# Fitting a minibinder to a Sphingomonas antitoxin protein

The surface our binder covers is a helical stretch and a neighbouring loop on the antitoxin Xre/MbcA/ParS-like toxin-binding domain-containing protein from Sphingomonas. Leucines and phenylalanines lie there among arginines, acidic residues and small polar side chains.

Target sequence: MIYECDAAGAELKAVQAAWRSLAIRWELTWSEKTDLLPQGLEDTSSPPADTEHRMRILVEIGYRLDFADDAELCDWLRCPSALSNFYTPLELMTGGIADLRRFRLLVEQGGAA

Starting binder, 65 residues long: SEAKIIAIMTELTNKYLDNPNKHYTFVQLYFLVGADLDNDYGIDTDDEVLKLLIAAVRKVMAERQ

Computed backbone of the complex, before any changes:
Amino acid sequence: MIYECDAAGAELKAVQAAWRSLAIRWELTWSEKTDLLPQGLEDTSSPPADTEHRMRILVEIGYRLDFADDAELCDWLRCPSALSNFYTPLELMTGGIADLRRFRLLVEQGGAA
Amino acid sequence: SEAKIIAIMTELTNKYLDNPNKHYTFVQLYFLVGADLDNDYGIDTDDEVLKLLIAAVRKVMAERQ
């Protein structure tokens, strides 16, 4: 319970560190990082509001995705049939903030994985 | 009001499921109806509204099966 609030209220440097760890764990390519953070500048001291907001939500999603095997997680993120539709989980997370919040809650409620 | 929002969610979900040419999964309905609430009804879909949406979509799907 406390960890949903931790990402929302955490210091920017801590969020940036968590994002970097997530990007490594998800094996994100440059193109995938760009699609997830379209305004970029995530490593600066003053990222755009959209970049910071998206990082905070993505980090929370990362904490909630409970895969025993990182290879399975990476495959799931890129599998079009993972959510019984034509989009991969990564593609669903490239939508607007409203879509990203919908994805986060779905993961939190155990409905995504 | 909560009851009114649930009624809208139920109506929208049934409308999608009534289309004989499409098959929708729970996740597809959750995203489609969620977007419709924002775009067509101006309903701010915060986490509490989204929890209601999950329950409403699941309930409609269960009732139709």

Every structure and every verdict on binding here comes from computation, not from experiment.

In the starting model, the binder's second helix lays Phe26, Val27, Tyr30 and Phe31 across target Leu83, Arg102, Phe103 and Leu106. Its third helix brings Leu50, Lys51 and Ile54 against target Leu105. Each round makes substitutions in the parent, meaning the best binder so far. Residues numbered above 65 always belong to the target.

## Around target Arg102 and Leu105

Round 1. Do Gln28→Lys and Leu50→Glu compromise binding relative to the parent?

Prediction: Yes, severely. In the parent, Gln28 rests against target Asn85, and Leu50 against Arg102 and Leu105. The variant cannot be placed reliably on the target. A carboxylate may be unwelcome beside the hydrophobic Leu105, but either substitution could be responsible.

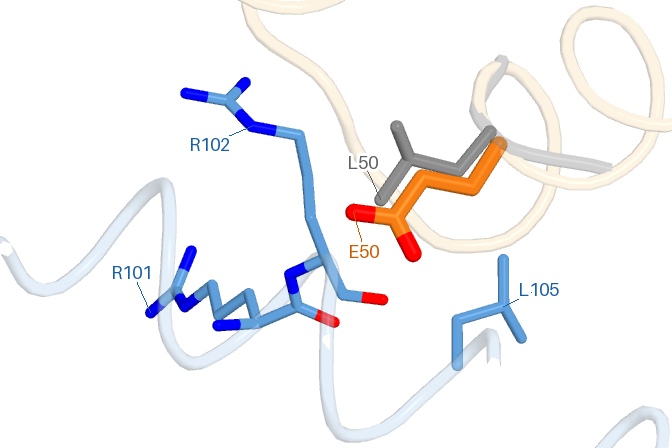
Leu50→Glu, laid onto the parent's pose, with the old side chain gray, the new one orange, and target Arg101, Arg102 and Leu105 blue. The close-ups each come from a single predicted structure, whose polar contacts are dashed; some don't hold up in repeat predictions, and the text doesn't count them.

Round 2. What do Asn19→Asp and Asp38→Glu do to recognition of the target?

Prediction: Recognition looks essentially the same. Loop position 19 makes no lasting contact in either form. Glu38 keeps the salt bridge to target Arg102, suggesting that a longer acid fits, and binder Thr45 gains a backbone hydrogen bond to Arg101. The parent stays.

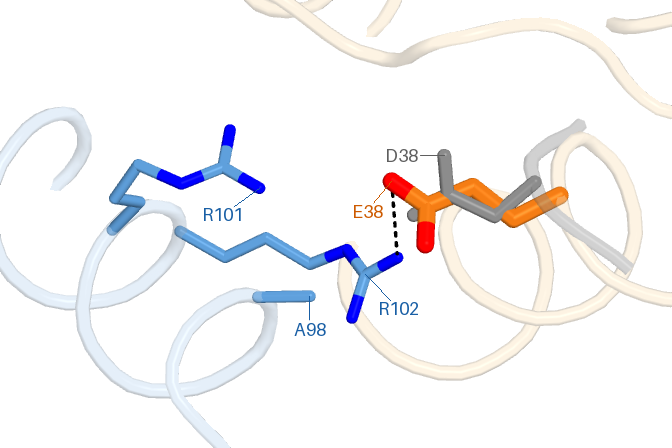
Asp38→Glu beside target Ala98, Arg101 and Arg102.

Round 3. For binding, is Gln28→Arg with Lys51→His an upgrade or a downgrade?

Prediction: A large downgrade. The original residues lie against target Asn85 and Leu105 respectively, and the variant has no dependable binding geometry. A positive charge at 28 again accompanies a loss, though again with a second substitution.

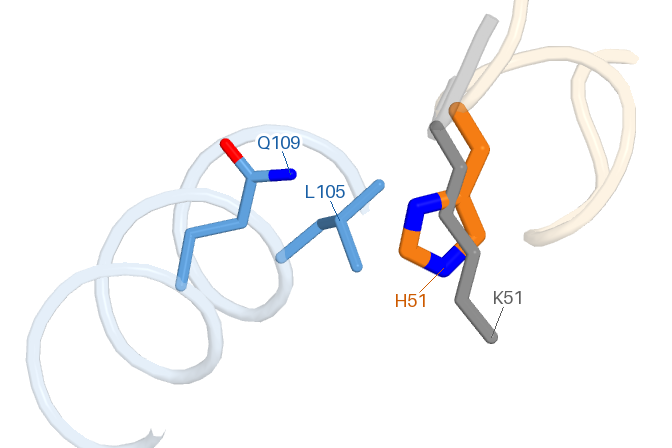
Lys51→His beside target Leu105 and Gln109.

Round 4. Is the Thr45→Lys variant a tighter or a looser binder than the parent?

Prediction: Much looser. Thr45, in a binder loop, hydrogen-bonds to target Arg102, and with lysine there the model settles on no clear complex. Plausibly the bond is lost and the new positive charge repels the arginine.

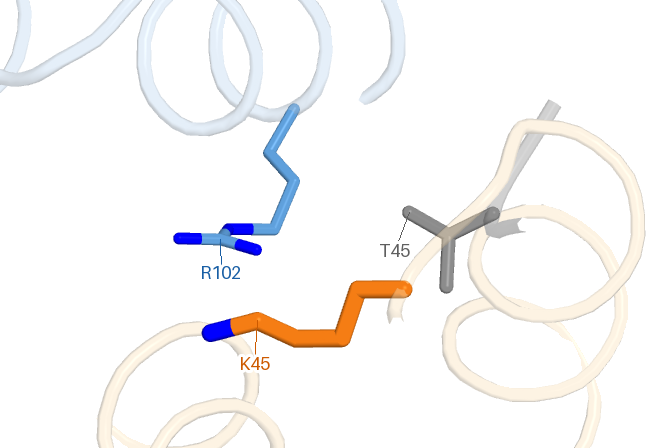
Thr45→Lys beside target Arg102.

Round 5. Does binding survive Gly34→Tyr and Thr45→Trp intact?

Prediction: No, it weakens sharply. Both parent residues hydrogen-bond to target Arg102, Gly34 through its backbone in the second helix. The variant's placement is uncertain, but large rings could well crowd the space the arginine occupies.

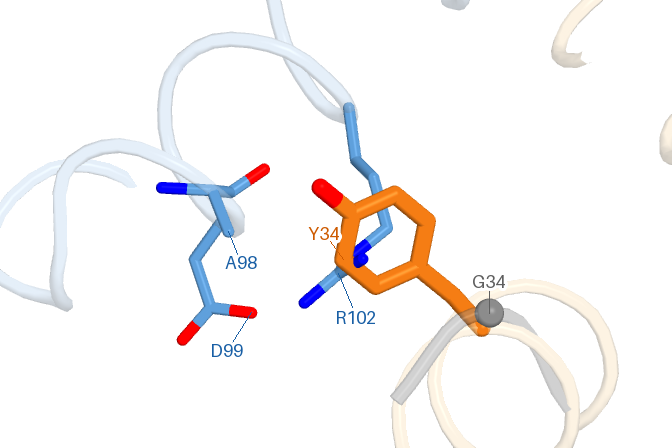
Gly34→Tyr, laid onto the parent's pose, with target Ala98, Asp99 and Arg102.

Round 6. Does Lys51→Thr make this a better binder?

Prediction: No, a worse one. Lys51 leans on target Leu105, a reminder that lysine has a long hydrocarbon stem. No reliable complex emerges with threonine, which may be too short to reach and is generally less comfortable in a helix.

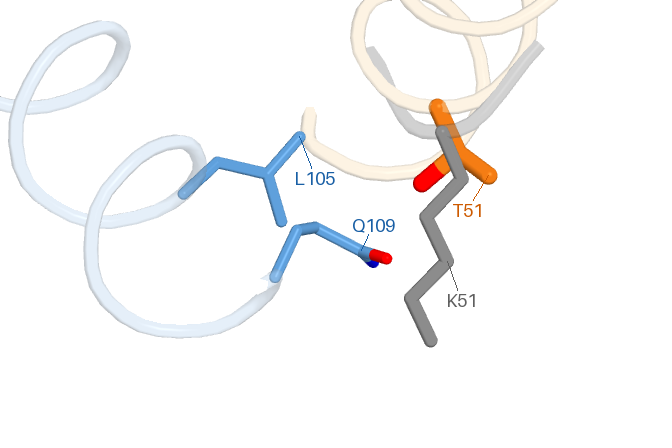
Lys51→Thr near target Leu105 and Gln109.

Round 7. Do Leu50→Ile and Lys51→Arg compromise binding?

Prediction: Yes, badly. Both parent residues touch target Leu105, with Leu50 also meeting Arg102, and the variant finds no convincing fit. Since hydrophobicity and charge are preserved, side-chain shape probably matters at one or both positions.

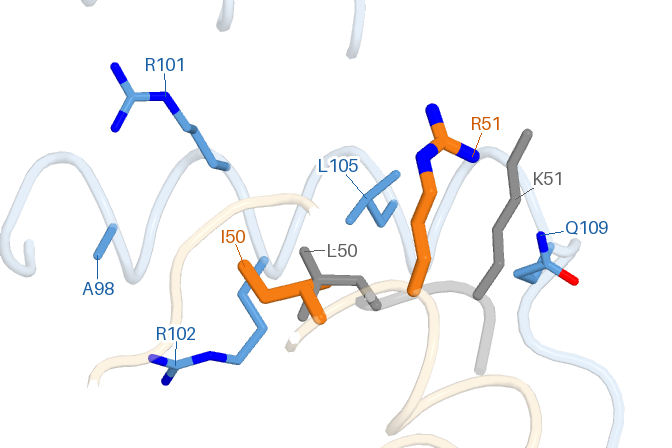
Leu50→Ile and Lys51→Arg with target Ala98, Arg101, Arg102, Leu105 and Gln109.

## The binder's loops and the flanks of its helices

Round 8. How do Thr25→Gln and Arg58→Ser affect recognition?

Prediction: Recognition suffers greatly. Loop residue Thr25 only grazes target Leu83 and Ser84, while Arg58, in the third helix, brushes Gly111. The variant cannot be positioned with confidence, and such light contacts do not explain so large a loss.

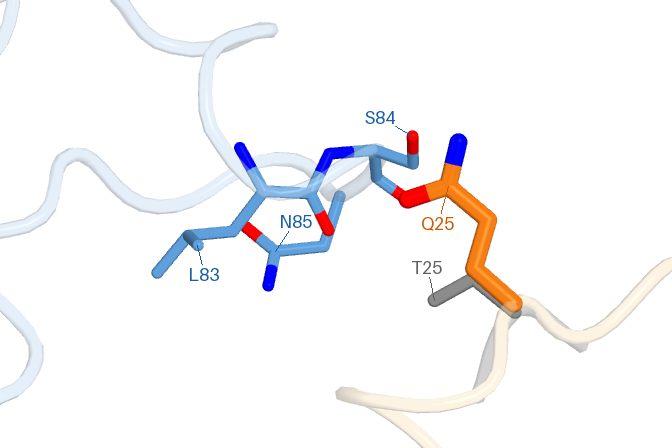
Thr25→Gln, laid onto the parent's pose, with target Leu83, Ser84 and Asn85.

Round 9. Is Thr25→Arg with Ala35→Val an upgrade or a downgrade?

Prediction: A steep downgrade. Thr25 skims the target loop, and Ala35, in the second helix, just reaches target Arg102. The variant's contacts are unresolved. Arginine may be too bulky at 25, or branched valine may strain the helix.

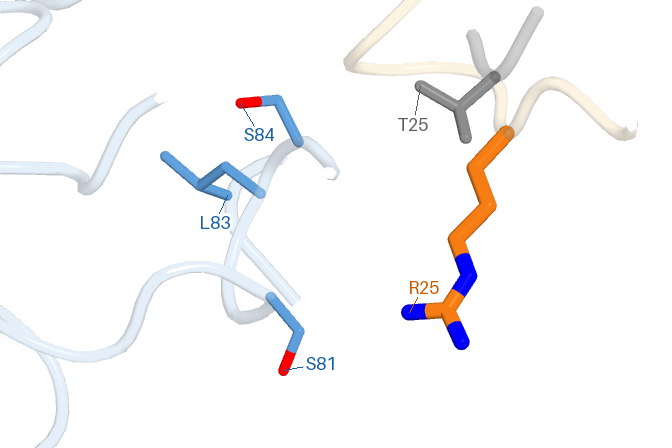
Thr25→Arg near target Ser81, Leu83 and Ser84.

Round 10. With Asp38→Gln and Ile54→Tyr, is binding tighter or looser than the parent's?

Prediction: Far looser. Asp38 forms a salt bridge with target Arg102, and Ile54 sits against Leu105 and Gln109. The variant yields no trustworthy arrangement. Neutral glutamine cannot keep the salt bridge, a likely cost, though tyrosine may contribute.

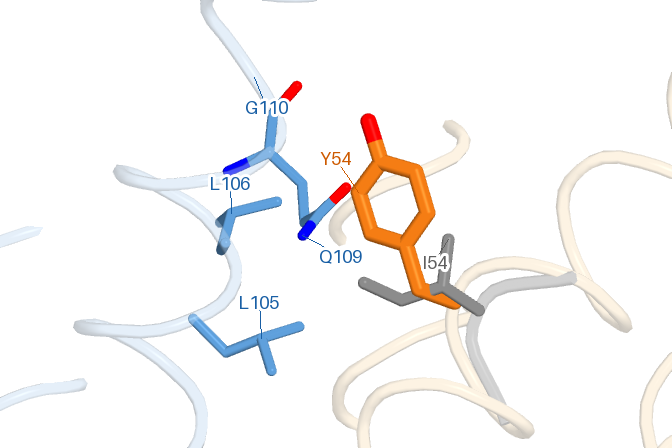
Ile54→Tyr with target Leu105, Leu106, Gln109 and Gly110.

Round 11. Does binding survive Lys22→Glu intact?

Prediction: Yes, and it improves. Neither side chain at this loop position holds a steady contact with the target, so contacts offer no explanation. A more negative binder might suit the arginine-rich site from a distance. Glu22 is carried forward in the new parent.

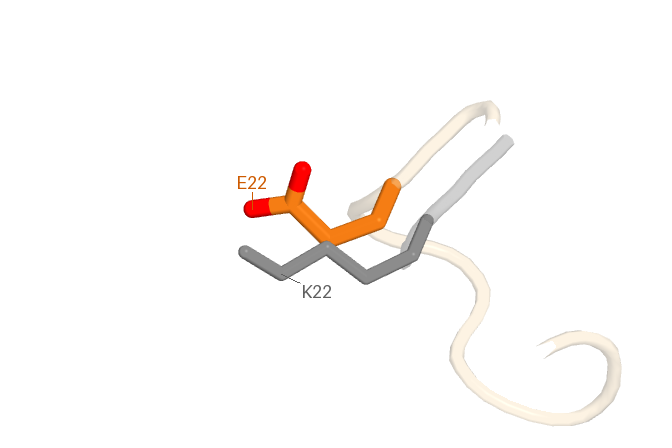
Lys22→Glu, with no target residue close enough to be drawn.

Round 12. Do Ala35→Lys and Ile54→Met make this a better binder?

Prediction: Yes, they do. Where alanine hardly reaches the target, Lys35 forms a salt bridge with Asp99, despite lying near the positive Arg102. Flexible Met54 keeps target Leu105 and Gln109 and adds Leu106.

Elsewhere, binder Phe31 picks up Leu92, Leu50 picks up Arg101, and Asp47 regains the salt bridge to Arg104 seen in the starting model, while Phe26 leaves Leu106. We cannot divide the credit, and both substitutions enter the parent.

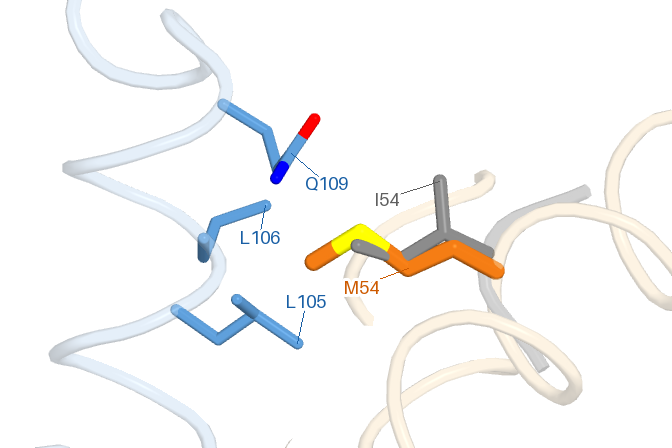
Ile54→Met beside target Leu105, Leu106 and Gln109.

## The helical face and the target's Leu83 to Phe86 loop

Round 13. Do Val27→Tyr and Gly34→Leu compromise binding?

Prediction: Yes, heavily. Val27 nestles against target Leu83 and Leu106, and the Gly34 backbone bonds to Arg102. Both substitutions add bulk to the second helix, so crowding is a reasonable guess, although the modelled complex is too uncertain to show it.

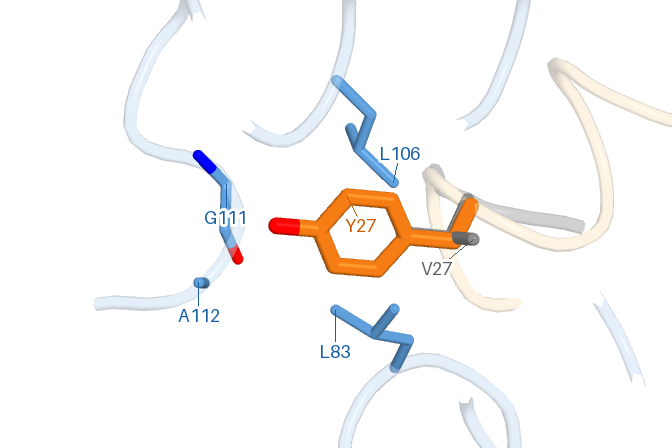
Val27→Tyr, laid onto the parent's pose, with target Leu83, Leu106, Gly111 and Ala112.

Round 14. What should we expect Val27→Ala and Asp47→Ala to do to recognition?

Prediction: Recognition suffers badly. Alanine trims the side chain that meets target Leu83 and Leu106, and removes the third-helix acid that pairs with Arg104. No clear binding mode remains. Any relief of repulsion between Asp47 and target Glu108 seems insufficient to compensate.

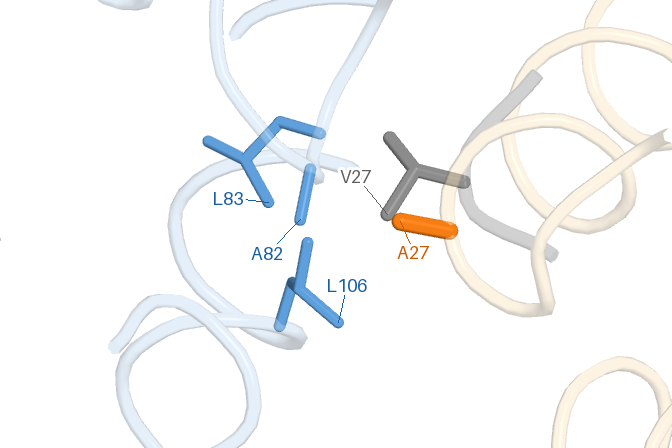
Val27→Ala with target Ala82, Leu83 and Leu106.

Round 15. For binding, is Tyr30→Phe an upgrade or a downgrade?

Prediction: A large downgrade. The ring still lies against target Arg102, but without the hydroxyl its hydrogen bond to that residue's backbone disappears. Binder Asp47 also no longer sits close to the like-charged Glu108, which should if anything help. This lone substitution therefore points to the hydrogen bond as an important anchor.

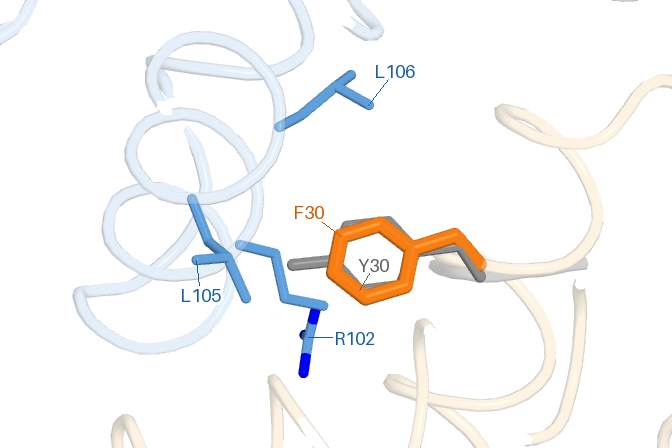
Tyr30→Phe beside target Arg102, Leu105 and Leu106.

Round 16. Is the Gln28→Phe variant tighter or looser than the parent?

Prediction: Much looser. In the current parent, Gln28 touches target Ser84. Phenylalanine keeps that contact and reaches Phe86 and Tyr87, while binder His23 gains a backbone hydrogen bond to Asn85 and Thr25 bonds to the Leu83 backbone. These gains do not explain the loss. Perhaps the ring covers polar loop groups without offering them a partner.

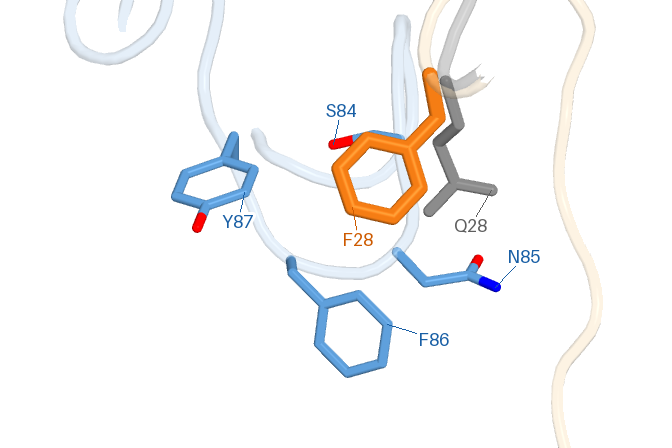
Gln28→Phe with target Ser84, Asn85, Phe86 and Tyr87.

Round 17. Does binding come through Lys35→Asn and Asp38→Trp intact?

Prediction: No, it weakens greatly. The parent's residues form salt bridges with target Asp99 and Arg102 respectively, and the variant has no credible placement. Neither replacement is charged, so the loss of that pairing is a likely cause, possibly compounded by tryptophan's size.

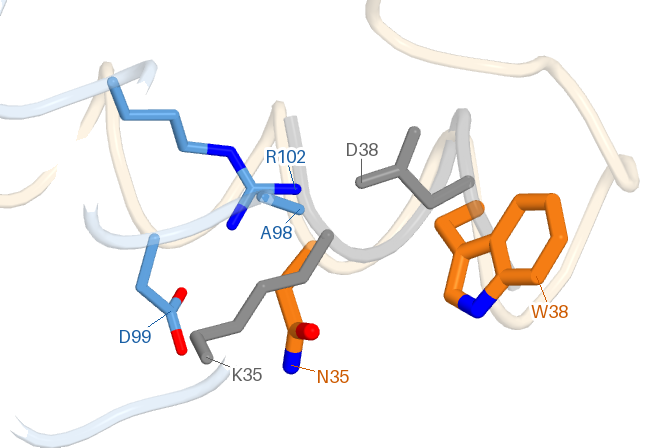
Lys35→Asn and Asp38→Trp with target Ala98, Asp99 and Arg102.

Round 18. Do Val27→Leu and Leu50→Tyr give us a better binder?

Prediction: No, a far worse one. Val27 fits against target Leu83 and Leu106, and Leu50 against Arg101, Arg102 and Leu105. How the variant would sit is unclear. Either larger side chain may overfill a snug space.

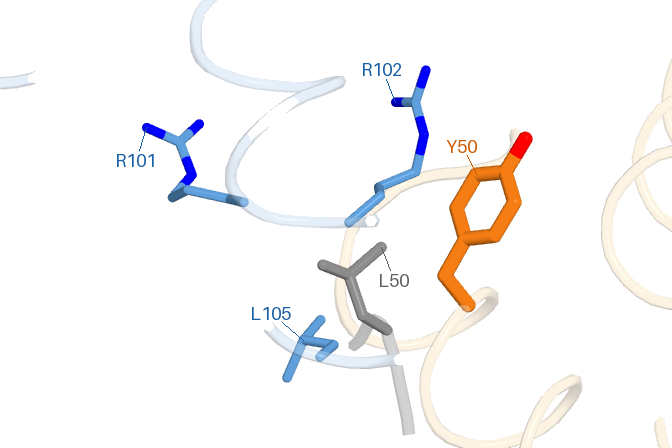
Leu50→Tyr beside target Arg101, Arg102 and Leu105.

Round 19. Do Gln28→Asp and Met54→Phe compromise binding?

Prediction: No, they bring a large improvement. Where Gln28 simply touches target Ser84, Asp28 hydrogen-bonds to Ser84 and to the Asn85 backbone, while resting against Ser84 and Phe86. A short carboxylate is well suited to accepting bonds from a loop's hydroxyl and amide groups. Phe54 keeps target Gln109 but gives up Leu105 and Leu106.

Binder Thr25 now lies against Ser84, and the His23 and Thr25 hydrogen bonds of round 16 reappear. Since those bonds also accompany a loss, they cannot be sufficient. Asp28 is the tempting explanation, but no variant separates it from Phe54. Both are kept.

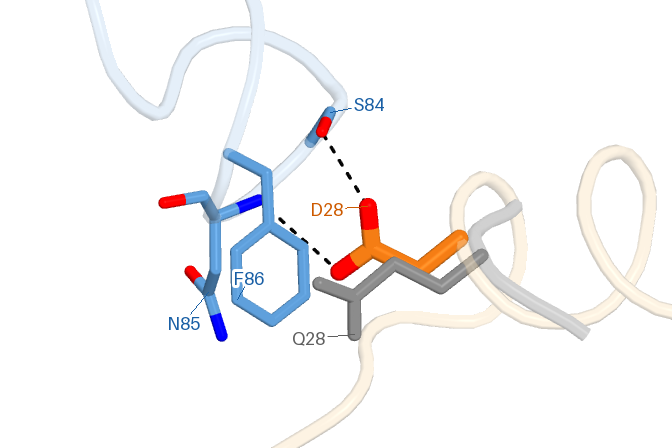
Gln28→Asp beside target Ser84, Asn85 and Phe86.

## The whole interface

The best design overall comes from round 19 and is predicted to bind far better than the starting binder. It differs from the start by Lys22→Glu, Gln28→Asp, Ala35→Lys and Ile54→Phe.

Final sequence: SEAKIIAIMTELTNKYLDNPNEHYTFVDLYFLVGKDLDNDYGIDTDDEVLKLLFAAVRKVMAERQ

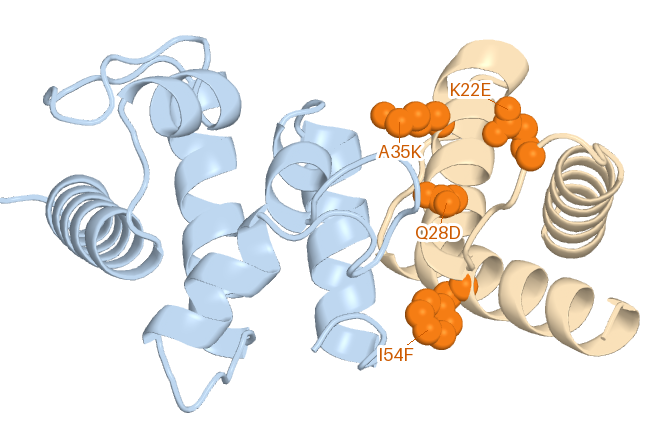
The whole final complex, target pale blue and binder pale orange, with side chains that differ from the start as orange spheres.

So what does this target want? The predictions favor a binder that surrounds target Arg102: tyrosine at 30 for the backbone hydrogen bond, glycine at 34, an acid of either length at 38, and leucine at 50. Binder Phe31 spans target Leu92, Asp99, Arg102 and Phe103, though no round tests it. Around this centre they favor valine at 27 against Leu83 and Leu106, lysine at 51 along Leu105, and complementary charges, with Lys35 facing Asp99 and Asp47 facing Arg104.

Toward the edges, the favored designs carry aspartate at 28 to bond with the target's loop, threonine at 25 beside it, methionine or phenylalanine at 54, and glutamate at the noncontacting position 22. Many of these preferences rest on paired substitutions and remain tentative.

The clearest things to avoid, each predicted from a lone substitution, are removing the Tyr30 hydroxyl and placing phenylalanine at 28, lysine at 45 or threonine at 51. The paired rounds add caution about extra bulk at 27, 34 and 50, a positive charge at 28, and losing the acid at 38.